The starting design is an 86-residue helical minibinder directed at 3-dehydroquinate dehydratase from Clostridia.

Target sequence: MKNVIIKQTILGQGMPKICAPLVETDYESLIHRAASFTGQPVDIAEWRADWFDSILEPDTLDQVLPGLESALKDIPLLFTFRTQREGGHLSASLPAYRSLAERAICSGHVHLVDLELFSGDDMIRETVDLAHRHQVSVILSNHDFAATPKEEEILRRLHHMEDLGADIAKIAVMPQSAGDVLTLLSATHKASQSLSCPLITMSMKGTGLISRLSGEVFGSCLTFGSVKEASAPGQIEVGKLKEFLTAIHENL

Starting binder sequence: MTEKEEIRKLSFEELKEALRPAIARFEKALETGNKSESLEAGKEAHRYLAEYARQSGGFHQEDEEAFKLYMELIKAWDEFEELKKQ

This is the structural model for those sequences.
């Protein structure tokens, strides 16, 4: 397996790393929230740019990214515009989506970028090439909020991401039973033995929570937690998440 | 205390309780064809959904009611975008 190294973070070996999302609608809130990640067990910060109110305006990325990277200090920044089709806040034309990714890549302020698998093979290949010229890693991603595909389809999508040049292949699926969680975990294990790039996989909801904790065993390199003042439904606070991951690690 | 600060004090359940009627108001405004009322109602629902998204890290699918409200609001915004073209 080929590790992905970003600053001091190594993805693809050892204990799964912790990503925390930044979901703010304005600059002041975003910077304040990003600064609060310092001193927390956060290995990567994901900016969910689709929730940022002015994200589609021409100058927004140039105005936001320098301050955001500065507020995060040594924490790598993942730029994510999650499209409405895959559970995000905004839809964007393919040219607008591509432009946001290219601007983030070329900014010098982001370390990873998310590209959705179903955004078009040619665009993906070209954007991956651009990202690599700028030393930005690419997560190719797919999300199914309705169901869990058959294991063979999950594997096909993950292999397709690798074929397109993904540095990391990501899939998140919705379980309708414990059997669906097993399907996701089985696909993860098989993909970890057949793909050369690291994986990020999860089965959603409380039913799927085990898949967000068990990545060291099954081959998922990154999991998601929250930096919060109070409990948020459906996410584990990053400190507690670190405790769970550490307990598993220490007994392997 | 600002409206933003008040909304941030709301629990996840209180946000759903506020979001549900805000979506209904938005849907009713859309039925009348009033662009100004529809925009204002949509903005109100957006503020609750955005705080829900902030607390849940981008929207949490574990709560079927919350996911249903999210889908209803997205559908209403799509209808508003069509109304704007008229």
């Amino acid at each position: 397996m080929k590790n992905v190294i970003i600053k001091q973070t190594i993805l693809g070996q050892g204990m799964p790393k912790i990503c925390a999302p930044l979901v703010e609608t304005d600059y002041e809130s975003l910077i304040h929230r990003a600064a609060s990640f310092t001193g927390q067990p956060v290995d990567i910060a994901e900016w969910r740019a689709d929730w940022f109110d002015s994200i589609l305006e021409p100058d927004t990325l140039d105005q936001v990214l320098p301050g955001l990277e500065s507020a995060l200090k040594d924490i790598p920044l993942l730029f994510t515009f999650r499209t409405q089709r895959e559970g995000g806040h905004l839809s964007a034309s393919l040219p607008a989506y591509r432009s946001l990714a290219e601007r983030a890549i070329c900014s010098g302020h982001v370390h990873l970028v998310d590209l959705e698998l179903f955004s078009g093979d040619d665009m993906i290949r070209e954007t991956v090439d651009l990202a690599h010229r700028h030393q930005v890693s690419v997560i190719l991603s797919n999300h199914d909020f309705a169901a869990t595909p058959k294991e063979e389809e999950i594997l096909r999508r993950l292999h397709h991401m690798e074929d397109l040049g993904a540095d990391i292949a990501k899939i998140a699926v919705m379980p309708q039973s414990a059997g669906d969680v097993l399907t996701l975990l089985s696909a993860t294990h098989k993909a970890s033995q057949s793909l050369s790039c690291p994986l990020i996989t999860m089965s959603m909801k409380g039913t799927g929570l085990i898949s967000r904790l068990s990545g060291e065993v099954f081959g998922s390199c990154l999991t998601f937690g929250s930096v919060k003042e109070a409990s948020a439904p459906g996410q584990i606070e990053v400190g507690k998440l670190k405790e769970f991951l550490t307990a598993i690690h220490e007994n392997l | 205390m600002t409206e933003k600060e008040e909304i941030r004090k709301l629990s996840f359940e209180e946000l759903k309780e506020a979001l549900r009627p805000a979506i209904a108001r938005f849907e009713k405004a859309l039925e009348t064809g009033n662009k100004s009322e529809s925009l204002e109602a949509g903005k109100e629902a957006h503020r609750y959904l955005a705080e829900y998204a902030r607390q849940s890290g981008g929207f949490h699918q574990e709560d079927e009611e919350a996911f249903k409200l999210y889908m209803e609001l997205i559908k209403a915004w799509d209808e508003f975008e069509e109304l704007k073209k008229q």

All structures and binding effects described here are computed, not measured.

Helix 3 of the binder rests on target Trp51 through His46, Leu49, Ala50 and Ala53. On helix 1, Lys4 and Arg8 form salt bridges with target Asp26 and Glu24, respectively. The loop after helix 3 reaches target Phe145 and Lys205, while helix 4 lies along target Gln84, Gly87, Gly88 and Phe145. Each variant is built on and compared with the template, meaning the best design so far.

## Variant 1: F67W

Binder Phe67, on helix 4, lies against target Phe145. With tryptophan in its place, the design ranks about the same, and the template is unchanged. The larger ring meets the same partner and apparently adds little.

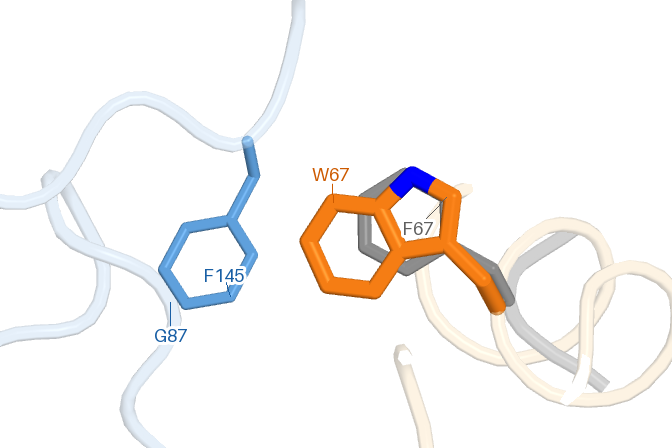
F67W beside target Gly87 and Phe145, with the old side chain in gray, the new one in orange and target residues in blue. In every panel, a dashed line is a polar contact in that particular model; the discussion ignores those that don't recur across predictions.

## Variant 2: Y52I

Isoleucine replaces binder Tyr52, a helix 3 residue with no consistent target contact. The substitution is computed to be favorable and enters the template.

Ile52 has no lasting contact either. Elsewhere, the binder's Gly58 backbone gains a hydrogen bond to target Arg48, and binder Gln61 gains one to the backbone of target Gly87, while binder Arg8 loses its bond to target Ser29. The benefit may be indirect, arising from how helix 3 and the following loop settle.

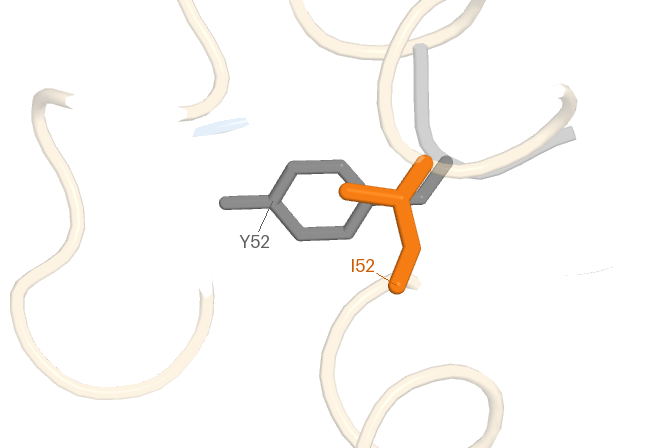
Y52I, with no target residue near enough to be drawn.

## Variant 3: E62L

In the template, loop residue Glu62 touches target Met204 and Lys205, hydrogen-bonds to the Lys205 backbone and forms a salt bridge with target Arg212. Leucine here ranks far worse and is dropped. The binder can no longer be placed reliably on the target, plausibly because a hydrocarbon side chain cannot replace the carboxylate's polar interactions.

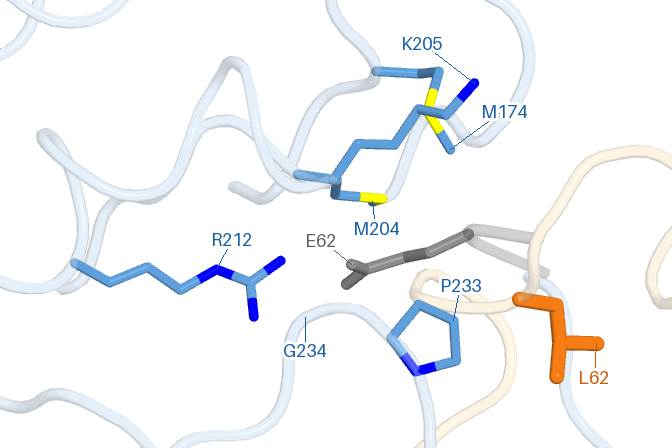
E62L overlaid on the template's pose, near target Met204, Lys205 and Arg212.

## Variant 4: A53E

Binder Ala53, on helix 3 against target Trp51, becomes glutamate. The result is computed to be strongly unfavorable, so alanine stays.

Glu53 still touches Trp51, reaches target Val23 and forms a salt bridge with target Arg48, but binder His60 loses contact with Trp51. The longer side chain may crowd its neighbors, and partly burying a charge can cost more than a salt bridge returns.

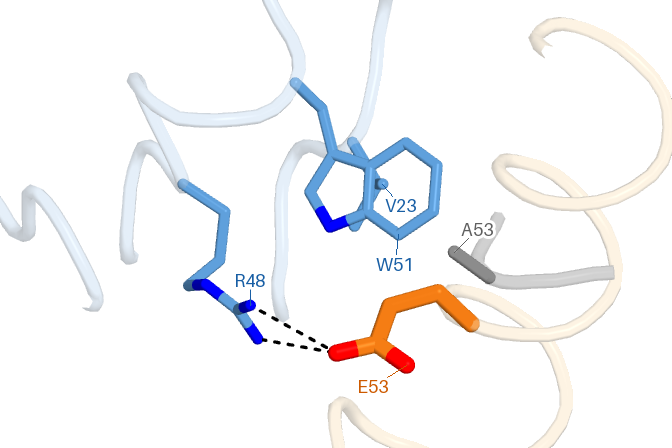
A53E with target Val23, Arg48 and Trp51.

## Variant 5: D63I

Isoleucine takes the place of Asp63, a binder loop residue that only grazes target Pro233. This variant ranks far worse and is set aside. No dependable binding arrangement emerges, which so slight a contact does not explain. Aspartate may support the loop's shape in a way that a branched, nonpolar residue cannot.

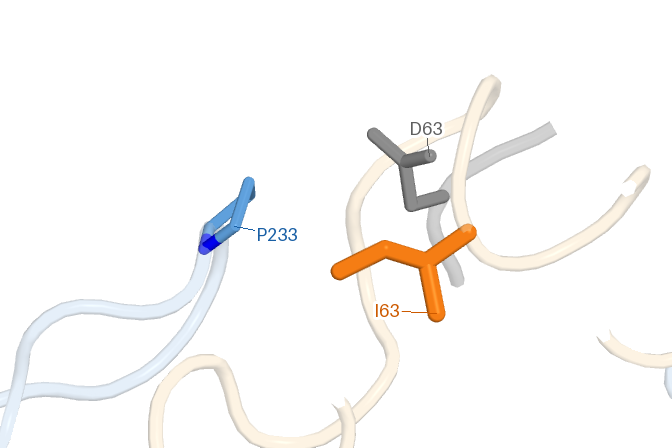
D63I overlaid on the template's pose, beside target Pro233.

## Variant 6: R54F and Q55N

Both substitutions fall on helix 3. Binder Arg54 touches target Val23 and forms salt bridges with target Glu24 and Glu229, though it sits near the like charge of target Arg33. Binder Gln55 hydrogen-bonds to target Ser231.

Together the substitutions are computed to be highly unfavorable, and neither is kept. The binder's position becomes uncertain. Losing the salt bridges is a likely cause, but the shorter amide at position 55 could also contribute.

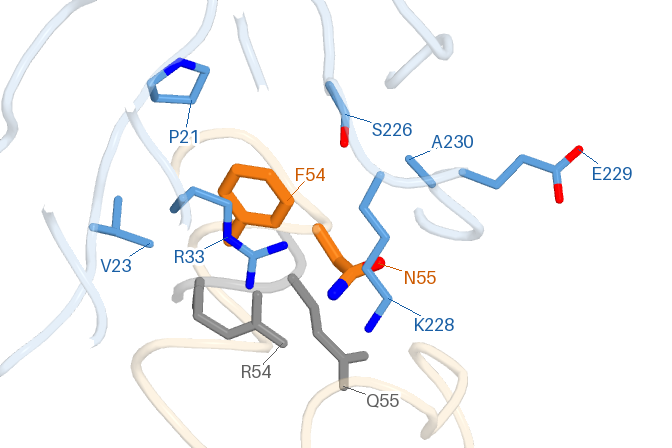
R54F and Q55N near target Val23, Arg33 and Glu229.

## Variant 7: Q61S and D63V

In the binder loop, Gln61 touches target Gly87 and Phe145 and hydrogen-bonds to the Gly87 backbone, while Asp63 brushes target Pro233. With serine and valine in their places, the design ranks far worse, and the template stands.

Neither new residue holds a target contact. Binder Glu62 loses its hydrogen bond to target Lys205 and its salt bridge with target Arg212, and binder His60 leaves target Trp51, although binder Glu64 gains a salt bridge with Lys205. This suggests a rearranged loop, for which either substitution could be responsible.

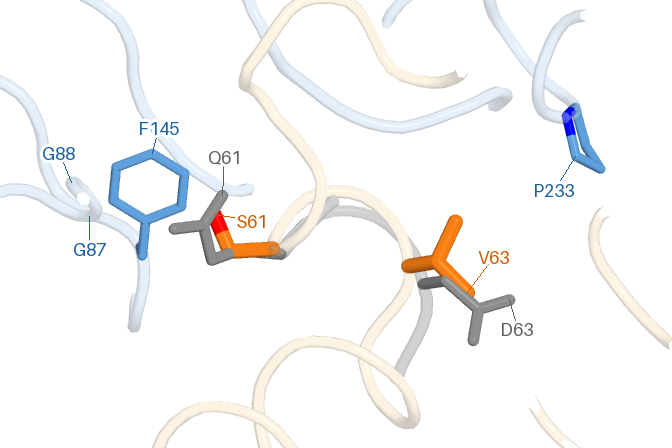
Q61S and D63V with target Gly87, Gly88, Phe145 and Pro233.

## Variant 8: A53Y

Tyrosine replaces binder Ala53, whose methyl group sits by target Trp51. The variant ranks far worse and is discarded.

Tyr53 touches target Val23 and Trp51 and hydrogen-bonds to target Arg48 and Trp51, and binder Phe67 regains target Phe145. However, binder His46, Gly58 and His60 lose their respective contacts with target Asp53, Arg48 and Trp51. As with glutamate, a larger residue seems to gain contacts at its neighbors' expense.

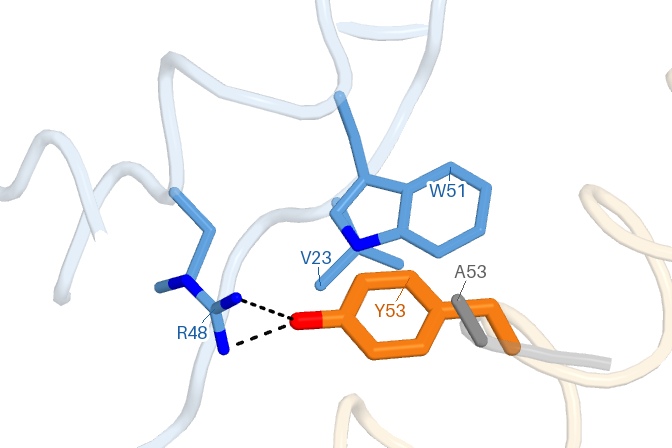
A53Y with target Val23, Arg48 and Trp51.

## Variant 9: G57D and Q61Y

Binder Gly57, in the loop, makes only glancing contact with target Pro21, Val23, Arg48 and Gln235. Binder Gln61 hydrogen-bonds to the backbone of target Gly87 and touches target Phe145. Changing them to aspartate and tyrosine is computed to be favorable, and this variant becomes the template.

Asp57 rests on target Pro21, forms a salt bridge with target Arg33 and hydrogen-bonds to target Ser226. Tyr61 gives up Gly87 and lies against target Phe145 and Met204, nonpolar partners suited to a ring. Binder Phe59 also gains Pro21, and binder Arg8 gains target Asp26 and Ser29. In exchange, binder Lys4 loses Ser29, and binder His46 loses target Trp51 and Asp53. Charge pairing and aromatic packing may both help, but this variant cannot separate them.

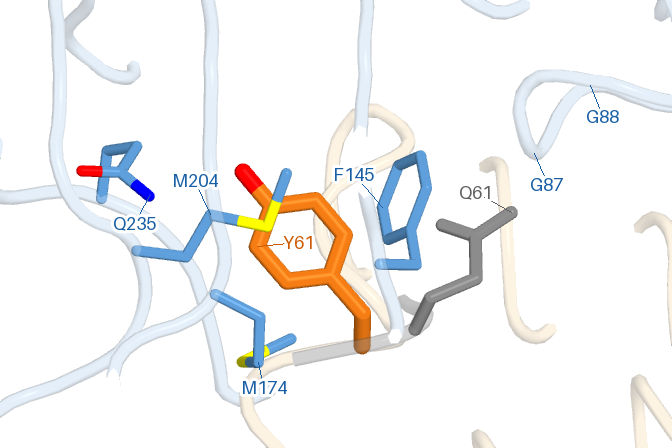
Q61Y among target Gly87, Phe145, Met174 and Met204.

## Variant 10: L49Y and I74Y

Binder Leu49 on helix 3 touches target Trp51, and binder Ile74 on helix 4 touches target Gln84. Tyrosine at both positions ranks worse and is not adopted.

The rings keep those partners, and Tyr74 adds a hydrogen bond to the backbone of target His89. The contacts do not account for the decline, though extra bulk at either site might.

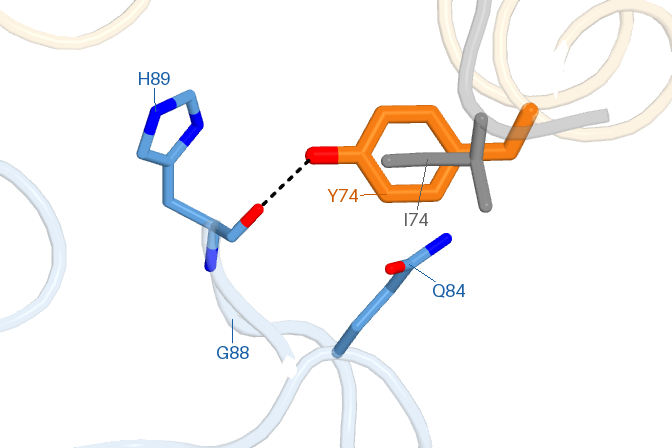
I74Y with target Gln84, Gly88 and His89.

## Variant 11: R54K and F59N

Binder Arg54 forms a salt bridge with target Glu24, while binder Phe59, in the loop, nestles among target Pro21, Phe224, Gly234 and Gln235. Substituting lysine and asparagine is computed to be strongly unfavorable, leaving the template as it is.

Lys54 preserves the salt bridge and also touches target Thr25, but Asn59 retains only Gln235. Binder Arg8, Asp57 and Glu62 lose their respective links to target Ser29, Arg33 and Gly234. Removing the ring from a largely nonpolar patch looks like the greater cost, although that change is not tested alone.

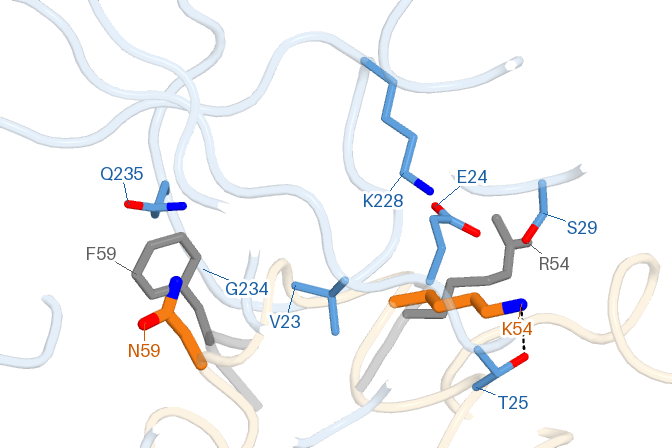
R54K and F59N near target Glu24, Thr25, Gly234 and Gln235.

## Variant 12: K4R and D63V

On helix 1, binder Lys4 hydrogen-bonds to target Thr25 and pairs with target Asp26 and Asp53. Binder Asp63 now sits against target Pro233. The variant carrying arginine and valine ranks far worse and is not retained.

Its placement on the target is too uncertain to assign contacts. Arginine conserves the charge, and the earlier replacements of Asp63 also fare badly, so suspicion falls on valine without clearing K4R.

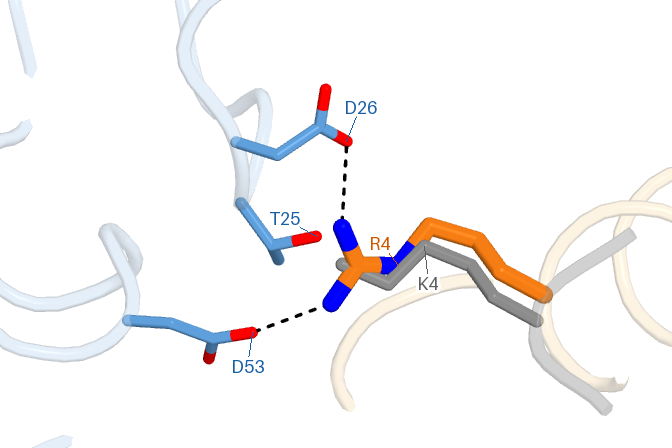
K4R with target Thr25, Asp26 and Asp53.

## Variant 13: D57A and F59P

Alanine replaces binder Asp57, the partner of target Pro21, Arg33 and Ser226, and proline replaces binder Phe59 at the patch around target Phe224. The pair is computed to be highly unfavorable and is dropped.

Ala57 only skims the target, and Pro59 touches target Arg48 instead of the patch. Binder Tyr61 loses target Phe145 and Met204, and binder Arg54 comes near the like charge of Arg33, although binder Glu62 regains target Arg212. Lost side-chain interactions and proline's backbone constraint may together reshape the loop.

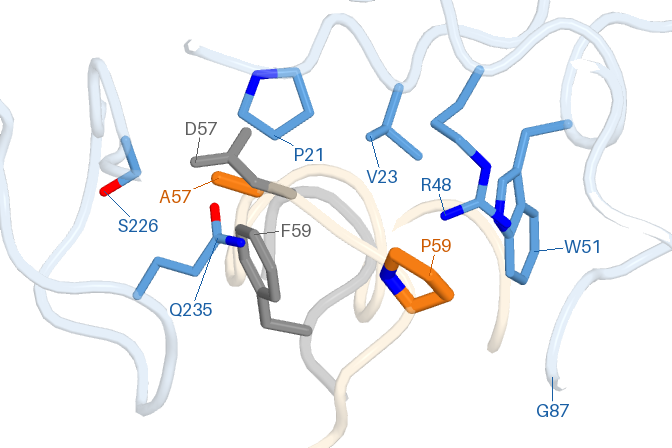
D57A and F59P near target Pro21, Arg48, Ser226 and Gln235.

## Variant 14: D57V

Here binder Asp57 alone changes, with valine replacing the side chain that engages target Pro21, Arg33 and Ser226. The design ranks worse, so aspartate remains. Val57 keeps the Pro21 contact but makes neither the salt bridge nor the hydrogen bond. Since the two residues are similar in size, the carboxylate is probably what matters.

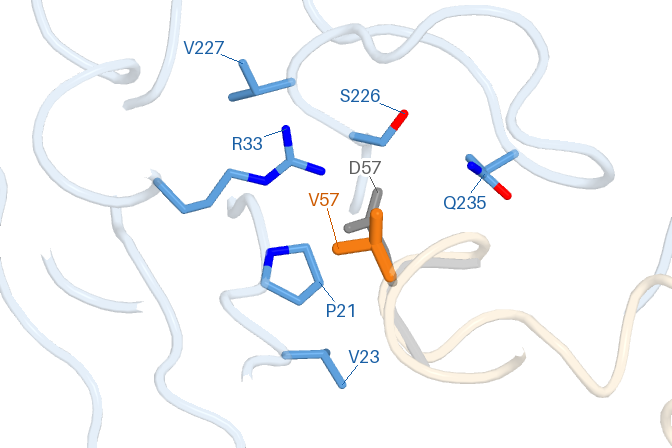
D57V with target Pro21, Arg33 and Ser226.

## Variant 15: A53F

Phenylalanine replaces binder Ala53 against target Trp51. This ranks far worse and is not carried forward.

Phe53 still touches Trp51, while binder Tyr61 gains a hydrogen bond to target Gln235 and binder Glu62 a salt bridge with target Arg212. These gains leave the outcome unexplained, but limited room at position 53 would fit the glutamate, tyrosine and phenylalanine results alike.

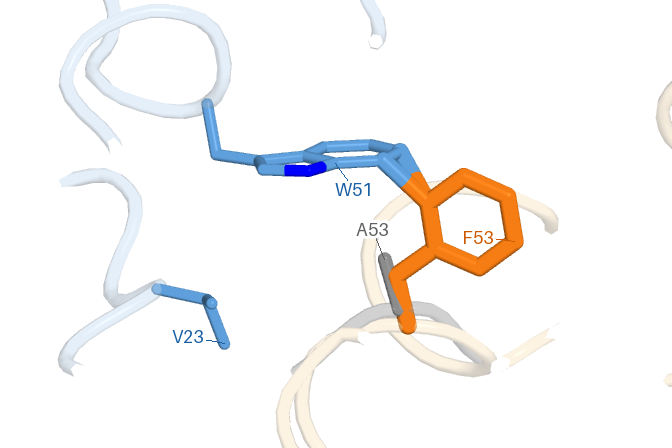
A53F with target Val23 and Trp51.

## The resulting design and what the target favors

The best design carries Y52I, G57D and Q61Y. It ranks far better than the start, and its interface is predicted with confidence.

Final binder sequence: MTEKEEIRKLSFEELKEALRPAIARFEKALETGNKSESLEAGKEAHRYLAEIARQSDGFHYEDEEAFKLYMELIKAWDEFEELKKQ

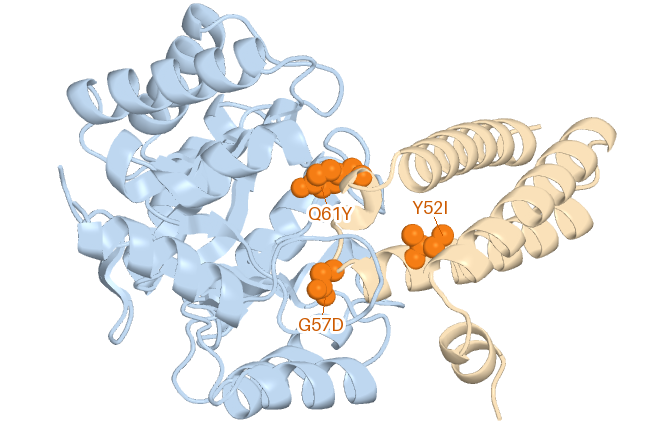
The final complex, with the target in pale blue, the binder in pale orange and side chains that differ from the start as orange spheres.

The predictions favor a binder loop that mixes acidic and aromatic side chains. Asp57 pairs with target Arg33 and Ser226, and Glu62 bonds to the backbone of target Lys205. Phe59 covers target Pro21 and Phe224, and Tyr61 meets target Phe145 and Met204, though the evidence for both rings comes from paired substitutions. Aspartate is also preferred at position 63, despite its modest contact.

On helix 3, the predictions favor a small residue at 53 against target Trp51, alongside Leu49 and Ala50, and isoleucine over tyrosine at 52. Positive side chains at binder positions 4, 8 and 54 complement the target's acidic Glu24, Asp26 and Asp53. On helix 4, either phenylalanine or tryptophan serves at 67, while the unvaried Tyr70 bonds to the backbone of target Gly87 and Gly88.

For predicted binding, the changes to avoid are bulk at 53, nonpolar replacements for the loop's acids, and probably loss of the ring at 59 or the charge at 54. Added contacts alone are a poor guide, since several variants gain them and still rank worse.